Sequence changes in a minibinder against a phage head-tail connector protein

The target is the phage gp6-like head-tail connector protein from Gammaproteobacteria.

Target sequence: MNILTLNEAKTHLRVDHDFDDSDIEAKLLEATAAVLTYMKGSPLGEPERDSEGAIVKDSNGDVVYQHDSNGLVIRFQIKAAIKLMLGELYKSREGAQEGQVSSNYDYGYGYLPRPVIALLYPLRDPALA

Starting binder sequence: SPMLERAIRNTKYDLESAKEKLRKSKSKKERKELRREIRDDKQTIDILKERLEEEERRHHHHQ

The two are predicted to dock like this:
């Protein structure tokens, strides 16, 4: 599943050249994997809502998710989290001598940045808290 | 939190960039995608600001 394109990533990073493309693609993959791992199988799709704002469910009681011409509409918080994670990974590259990029990243190994957690935590299954 | 403040600034930059692209765009598909991005960026900023305010409240309570 391609959640964020290279062009979207470069736009967010404010990069207007091509010579970092393979590094940005690698970091985009890392950021996407980290975000999806944090979600731990929680739904990624944007729920369909009725005119009252209530989540639409089918006859089996299952949530109905939005789709468009590109397929499943991914929750905007997930895309935003990937952008912000990518931004931190890319900026750490610019200060590359500060240790391992992801594993020494702010607040210990494997922790996601606070803004990323702020976007994702409410979407995760509360039982995993 | 410097990280939350940086995230808000970067998302505001993305929002303004999308608004500028929308003003210049003539493609129906591109304009629809940009309007969605603008909405999403505004909502992202709201979430991050609320989190920043929450951290400021907890900081005052847990000196």
């Amino acid at each position: 599943m391609n959640i964020l394109t290279l062009n979207e990533a470069k736009t967010h990073l404010r990069v207007d050249h091509d010579f970092d493309d393979s590094d940005i693609e690698a970091k985009l993959l890392e950021a996407t994997a980290a975000v999806l791992t944090y979600m731990k199988g929680s739904p990624l799709g944007e729920p369909e809502r009725d005119s009252e704002g209530a989540i639409v469910k089918d006859s089996n009681g299952d949530v109905v998710y939005q789709h468009d011409s590109n397929g499943l509409v991914i929750r905007f918080q997930i895309k935003a989290a990937i952008k912000l994670m990518l931004g931190e990974l890319y900026k750490s590259r610019e200060g590359a001598q500060e240790g391992q990029v992801s594993s020494n990243y702010d607040y210990g190994y494997g922790y996601l940045p606070r803004p990323v957690i702020a976007l994702l935590y409410p979407l995760r299954d509360p039982a995993l808290a | 939190s410097p990280m939350l403040e940086r995230a808000i600034r970067n998302t505001k930059y993305d929002l303004e960039s999308a608004k500028e692209k929308l003003r210049k765009s003539k493609s129906k598909k591109e304009r629809k995608e940009l309007r969605r991005e603008i909405r999403d960026d505004k909502q992202t900023i709201d979430i991050l600001k609320e989190r920043l305010e929450e951290e400021e409240r907890r900081h005052h309570h847990h000196q």

All structures and mutation effects described here are computed, not measured.

Round 1. A7->V/R36->L greatly lowers predicted affinity relative to the starting design, our first reference (the best design so far, on which each variant is built). In the binder's first helix, A7 lies against target L84 and P115, while R36 in the second forms a salt bridge with target D68. The variant cannot be placed reliably on the target. Valine may crowd a tight space and leucine cannot pair with a charge, but their effects are not separable here.

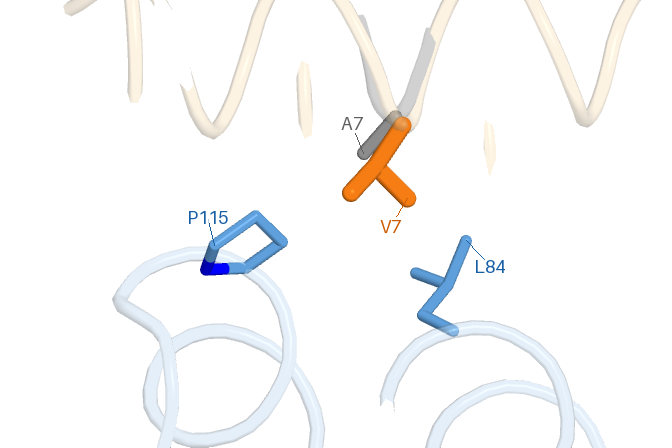
A7->V beside target L84 and P115, with the variant laid onto the earlier pose; in close-ups the old side chain is gray, the new one orange and the target's residues blue. The close-ups each come from a single predicted structure, whose polar contacts are dashed; only those that persist from model to model count as bonds in the text.

Round 2. R36->W alone is predicted to be very harmful, and the reference stays. Again no dependable binding pose emerges. Tryptophan offers a large surface but no positive charge for target D68. Since both uncharged replacements appear in variants that fare badly, the salt bridge probably helps to anchor the second helix.

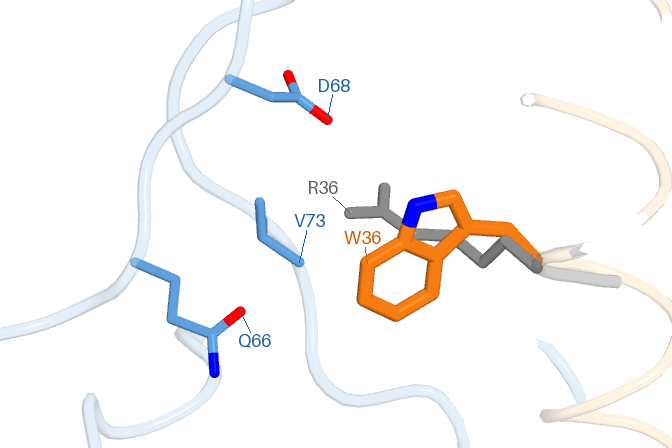
R36->W near target Q66, D68 and V73, with the variant laid onto the earlier pose.

Round 3. With R6->Q/R51->Y, predicted binding is sharply reduced, so neither mutation is kept. In the reference, R6 in the first helix pairs with target E88, and R51 in the second rests on target A118. The variant's placement is uncertain. Glutamine gives up the charge pairing and tyrosine puts a rigid ring where a flexible chain was, so either could be responsible.

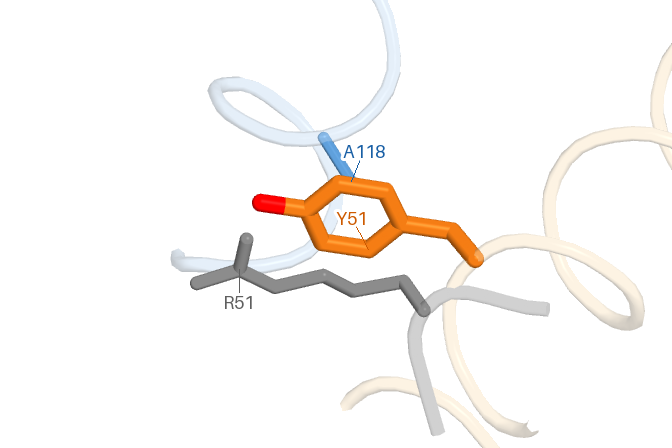
R51->Y beside target A118.

Round 4. Predicted affinity is lower for I47->V/E55->K, and the reference holds. Both positions are in the binder's second helix. I47 touches target F76 and L119, whereas valine, one carbon smaller, reaches only L119. E55 forms a salt bridge with target R114, and lysine turns that attraction into a meeting of two positive charges. Lost packing and repulsion may both contribute.

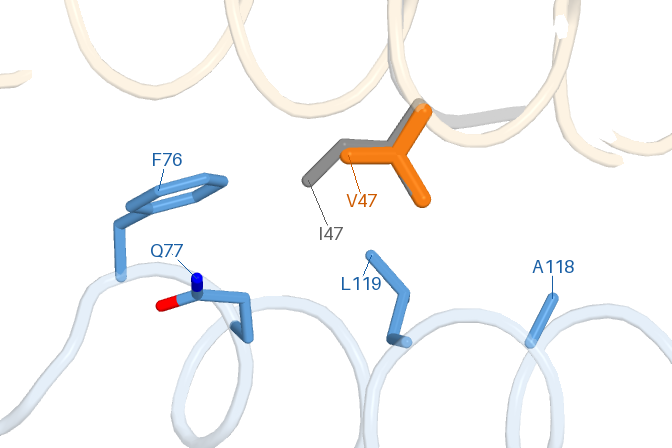
I47->V among target F76, Q77, A118 and L119.

Round 5. D14->S/K21->R, both in the first helix, strongly reduces predicted binding and is dropped. D14 hydrogen-bonds to target H12 and lies against it, but the shorter, neutral serine holds no lasting contact. Position 21 only grazes target T11 as either lysine or arginine. Although binder E55 gains packing against target R114, the lost grip on H12 seems to matter more, making D14->S the likelier cause.

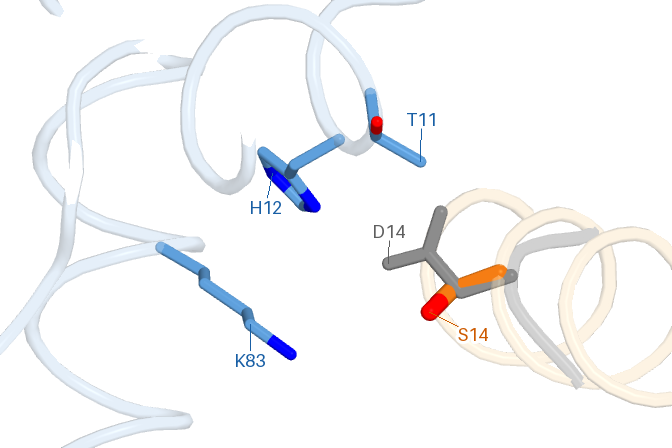
D14->S near target T11, H12 and K83.

Round 6. Y13->Q is predicted to be helpful, and this variant becomes the reference. The tyrosine, in the first helix, lies against target R14, which glutamine hardly reaches. The contacts do not explain the gain, though they suggest that the tyrosine's packing is dispensable.

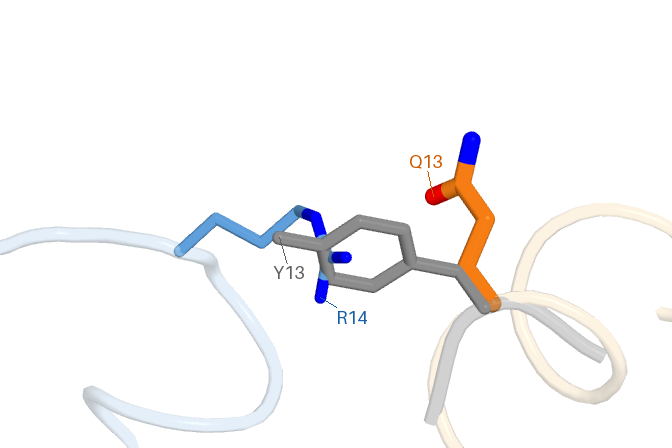
Y13->Q beside target R14.

Round 7. For E37->D/L48->F, predicted affinity is much lower, and the reference is unchanged. In the second helix, E37 only brushes target K83, and the shorter aspartate loses even that. L48 touches target P115, while phenylalanine reaches L84, P115 and L119. However, binder A7 loses its contact with L84, and binder T44 its contact with L119. The ring may be displacing its neighbours: more contacts for one residue need not mean a better interface.

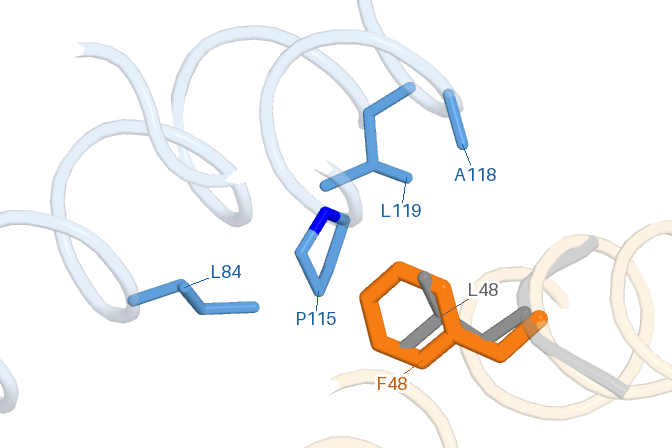
L48->F among target L84, P115, A118 and L119.

Round 8. S1->W/K21->L reduces predicted binding and is not carried forward. S1, at the binder's non-helical tip, is just within reach of target R114, as K21 in the first helix is of target T11. Neither hydrophobic replacement finds a stable partner, and binder S17 gains a hydrogen bond to target R14. These small changes at the rim give no clear reason for the loss.

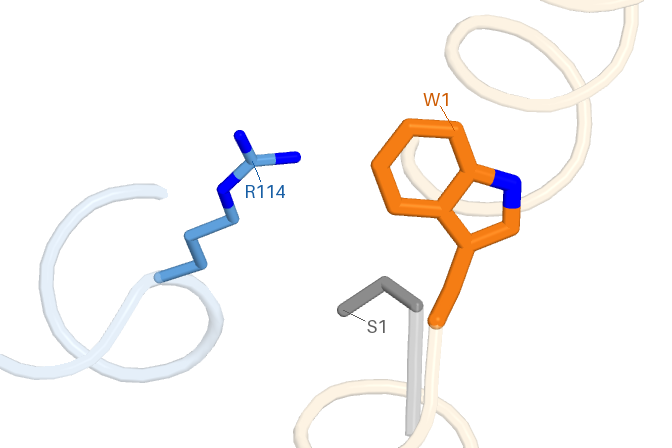
S1->W near target R114.

Round 9. The single mutation T44->S makes predicted affinity far lower, so threonine stays. From the second helix, T44 fits against target A80 and L119. Serine lacks its methyl group and only skims those residues and F76. The binder's N10 gains a backbone hydrogen bond with target R14, and its Q13 now packs there too, without making up the loss. The methyl group probably fills an important space on this hydrophobic surface.

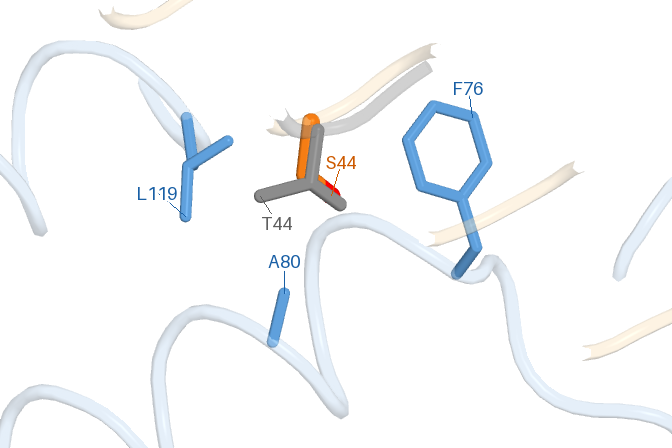
T44->S near target F76, A80 and L119.

Round 10. A7->D/E55->H is predicted to be severely harmful, and both mutations are discarded. No trustworthy pose is found. Aspartate would push a charge against nonpolar target L84 and P115, where the first helix has a small alanine, and histidine would remove the second helix's salt bridge to target R114. Either could disrupt docking.

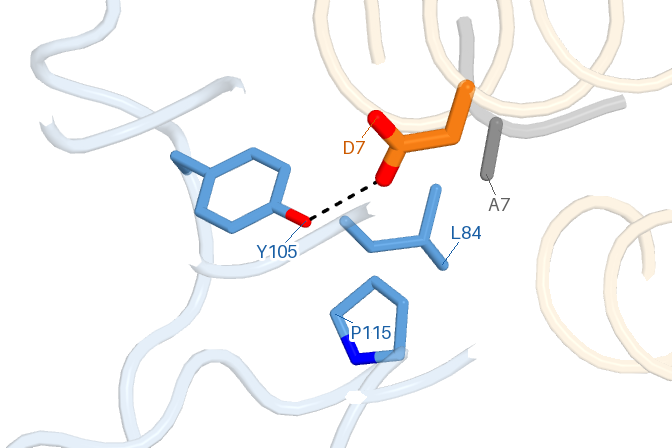
A7->D near target L84, Y105 and P115.

Round 11. With I47->L, predicted affinity is lower, and the reference keeps isoleucine. Both side chains reach from the second helix to target F76 and L119, and binder D14 even gains packing against target H12. Leucine has the same size but branches farther from the backbone, so the fit may differ subtly. The contacts themselves leave the decline unexplained.

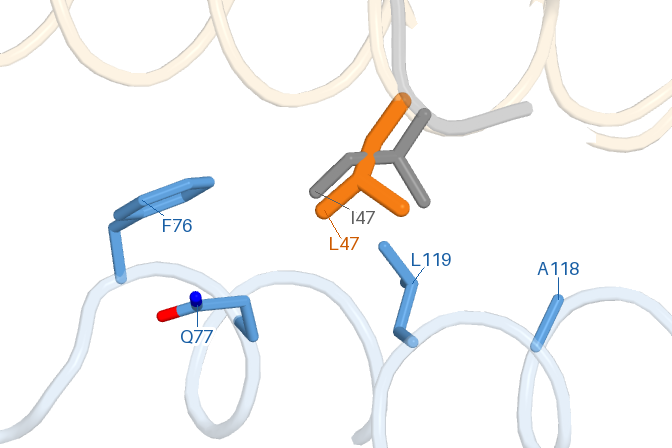
I47->L among target F76, Q77, A118 and L119.

Round 12. Predicted binding is heavily reduced by R6->M/E37->M, and the reference stands. R6, in the first helix, forms its salt bridge with target E88 while lying against the like-charged target K91. Methionine removes that possible repulsion but makes only glancing contact with either residue. In the second helix, M37 loses the faint contact of E37 with target K83. The missing salt bridge is the more plausible cause, in keeping with round 3.

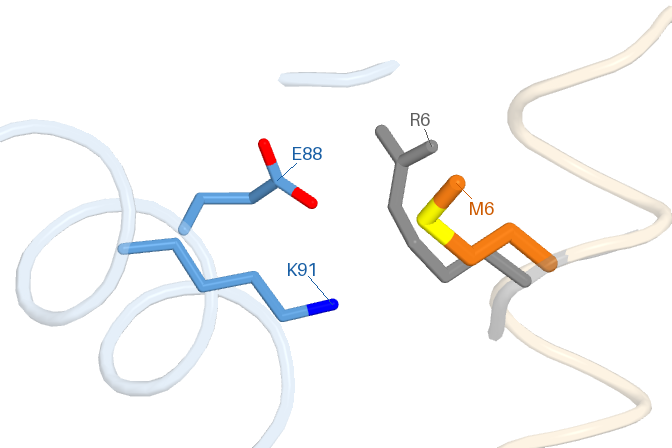
R6->M near target E88 and K91.

Round 13. M3->H/D40->P gives a far lower predicted affinity and is set aside. In the reference, M3 in the first helix covers target P113 and P115, and D40 in the second leans on target F76. The variant has no well-defined pose. Histidine is more polar and less pliable than methionine, and proline tends to break helices, so both are suspects.

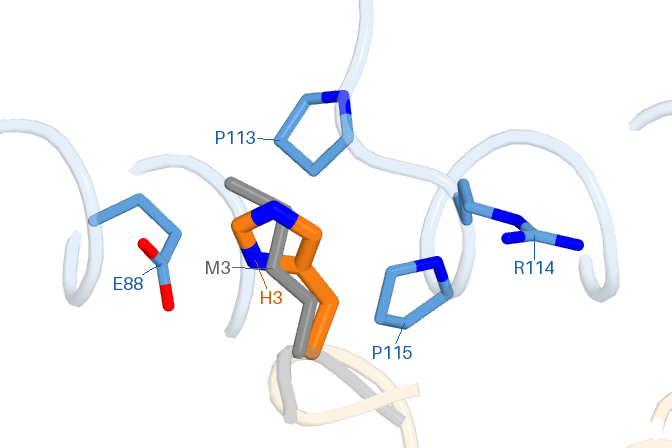
M3->H near target E88, P113, R114 and P115, with the variant laid onto the earlier pose.

Round 14. R6->E/A7->M, at adjacent positions in the first helix, is predicted to be highly harmful, leaving the reference in place. The binder again cannot be positioned with confidence. Glutamate would face target E88 with a like charge instead of forming a salt bridge, and methionine may be too large for alanine's place against target L84 and P115.

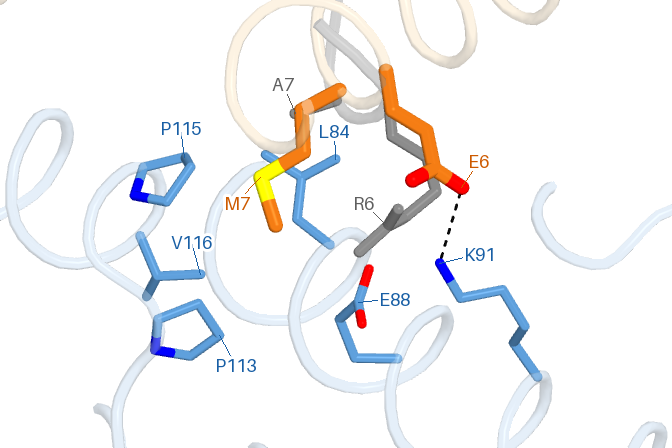
R6->E/A7->M among target L84, E88, K91, P113, P115 and V116.

Round 15. A7->G/Q13->H improves predicted binding, and both first-helix mutations enter the reference. Glycine gives up alanine's packing on target L84 and P115, only grazing L84 and H12. Where glutamine hardly touched target R14, histidine lies against R14 and T11 and hydrogen-bonds to the T11 backbone. Binder M3 now reaches target L84, and binder N10 hydrogen-bonds to the backbone of target H12. In exchange, binder R9 approaches the like-charged R14, and binder T44 and L48 lose target L119 and P115, respectively. Glycine may let the helix settle differently while histidine adds contacts, but neither mutation is tested alone.

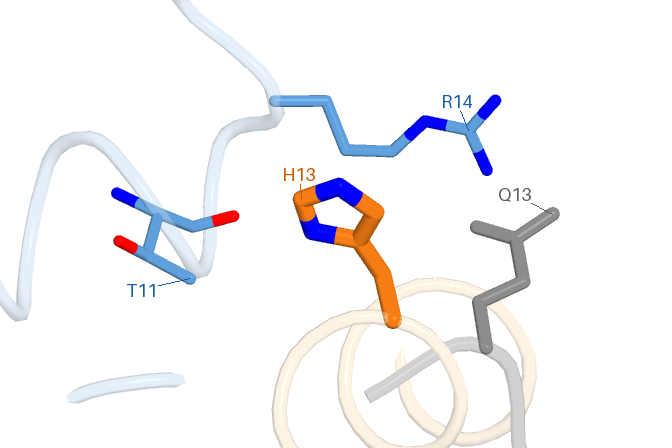
Q13->H beside target T11 and R14.

Round 16. Predicted affinity is higher with S17->V/I47->L, which becomes the reference. In the first helix, valine packs against target T11, which serine only brushed, although binder H13 loses its hydrogen bond to that residue's backbone. In the second, L47 keeps target L119 but loses F76, and binder L48 gains L119. Because I47->L alone is predicted to be harmful in round 11, valine's added nonpolar contact may supply the gain. Yet the reference has changed since then, and leucine could fit better in this setting.

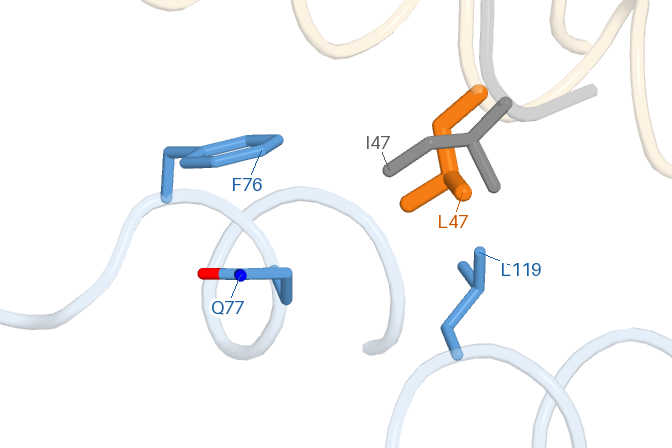
I47->L near target F76, Q77 and L119.

The best design overall is the one from round 16. It differs from the start by A7->G/Y13->H/S17->V/I47->L, and has much higher predicted affinity and a confidently modelled interface.

Final binder sequence: SPMLERGIRNTKHDLEVAKEKLRKSKSKKERKELRREIRDDKQTIDLLKERLEEEERRHHHHQ

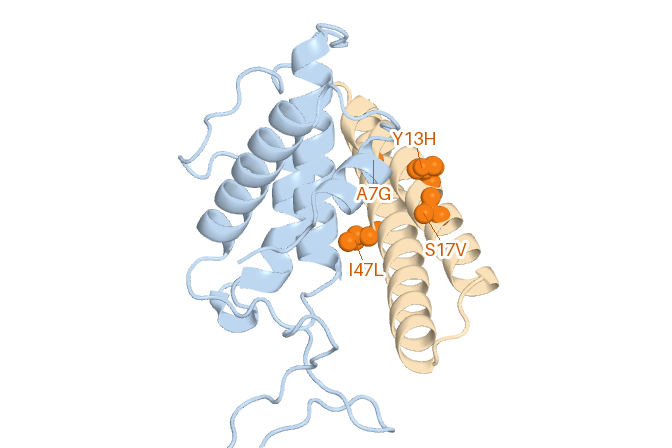
The whole final complex, with the target pale blue, the binder pale orange and the side chains that differ from the start as orange spheres.

The predictions favor a binder that covers the target's hydrophobic surface with closely fitting side chains. Binder M3 and L4 cover target P115, with M3 also on P113. Binder T44 sits on target A80, L47 and L48 on L119, L48 also on L84, and D40 and Q43 on F76. Threonine is strongly preferred to serine at 44. Position 47 takes isoleucine or leucine, apparently depending on context, and position 7 appears to need a very small residue.

Around this surface, the predictions favor matched charges and hydrogen bonds. Binder R36 pairs with target D68, and binder R6 with target E88. Binder D14 hydrogen-bonds to target H12 and pairs with K83, while binder N10 and R51 bond to the backbones of target H12 and A118. Histidine at 13 and valine at 17 cover target T11, with the histidine also against R14.

The predictions argue against replacing R36 with an uncharged residue or trimming T44. Mutations tested only in pairs add more tentative warnings: avoid losing R6 or D14, adding bulk or charge at 7, an aromatic ring at 48, lysine at 55 beside target R114, and proline within a helix.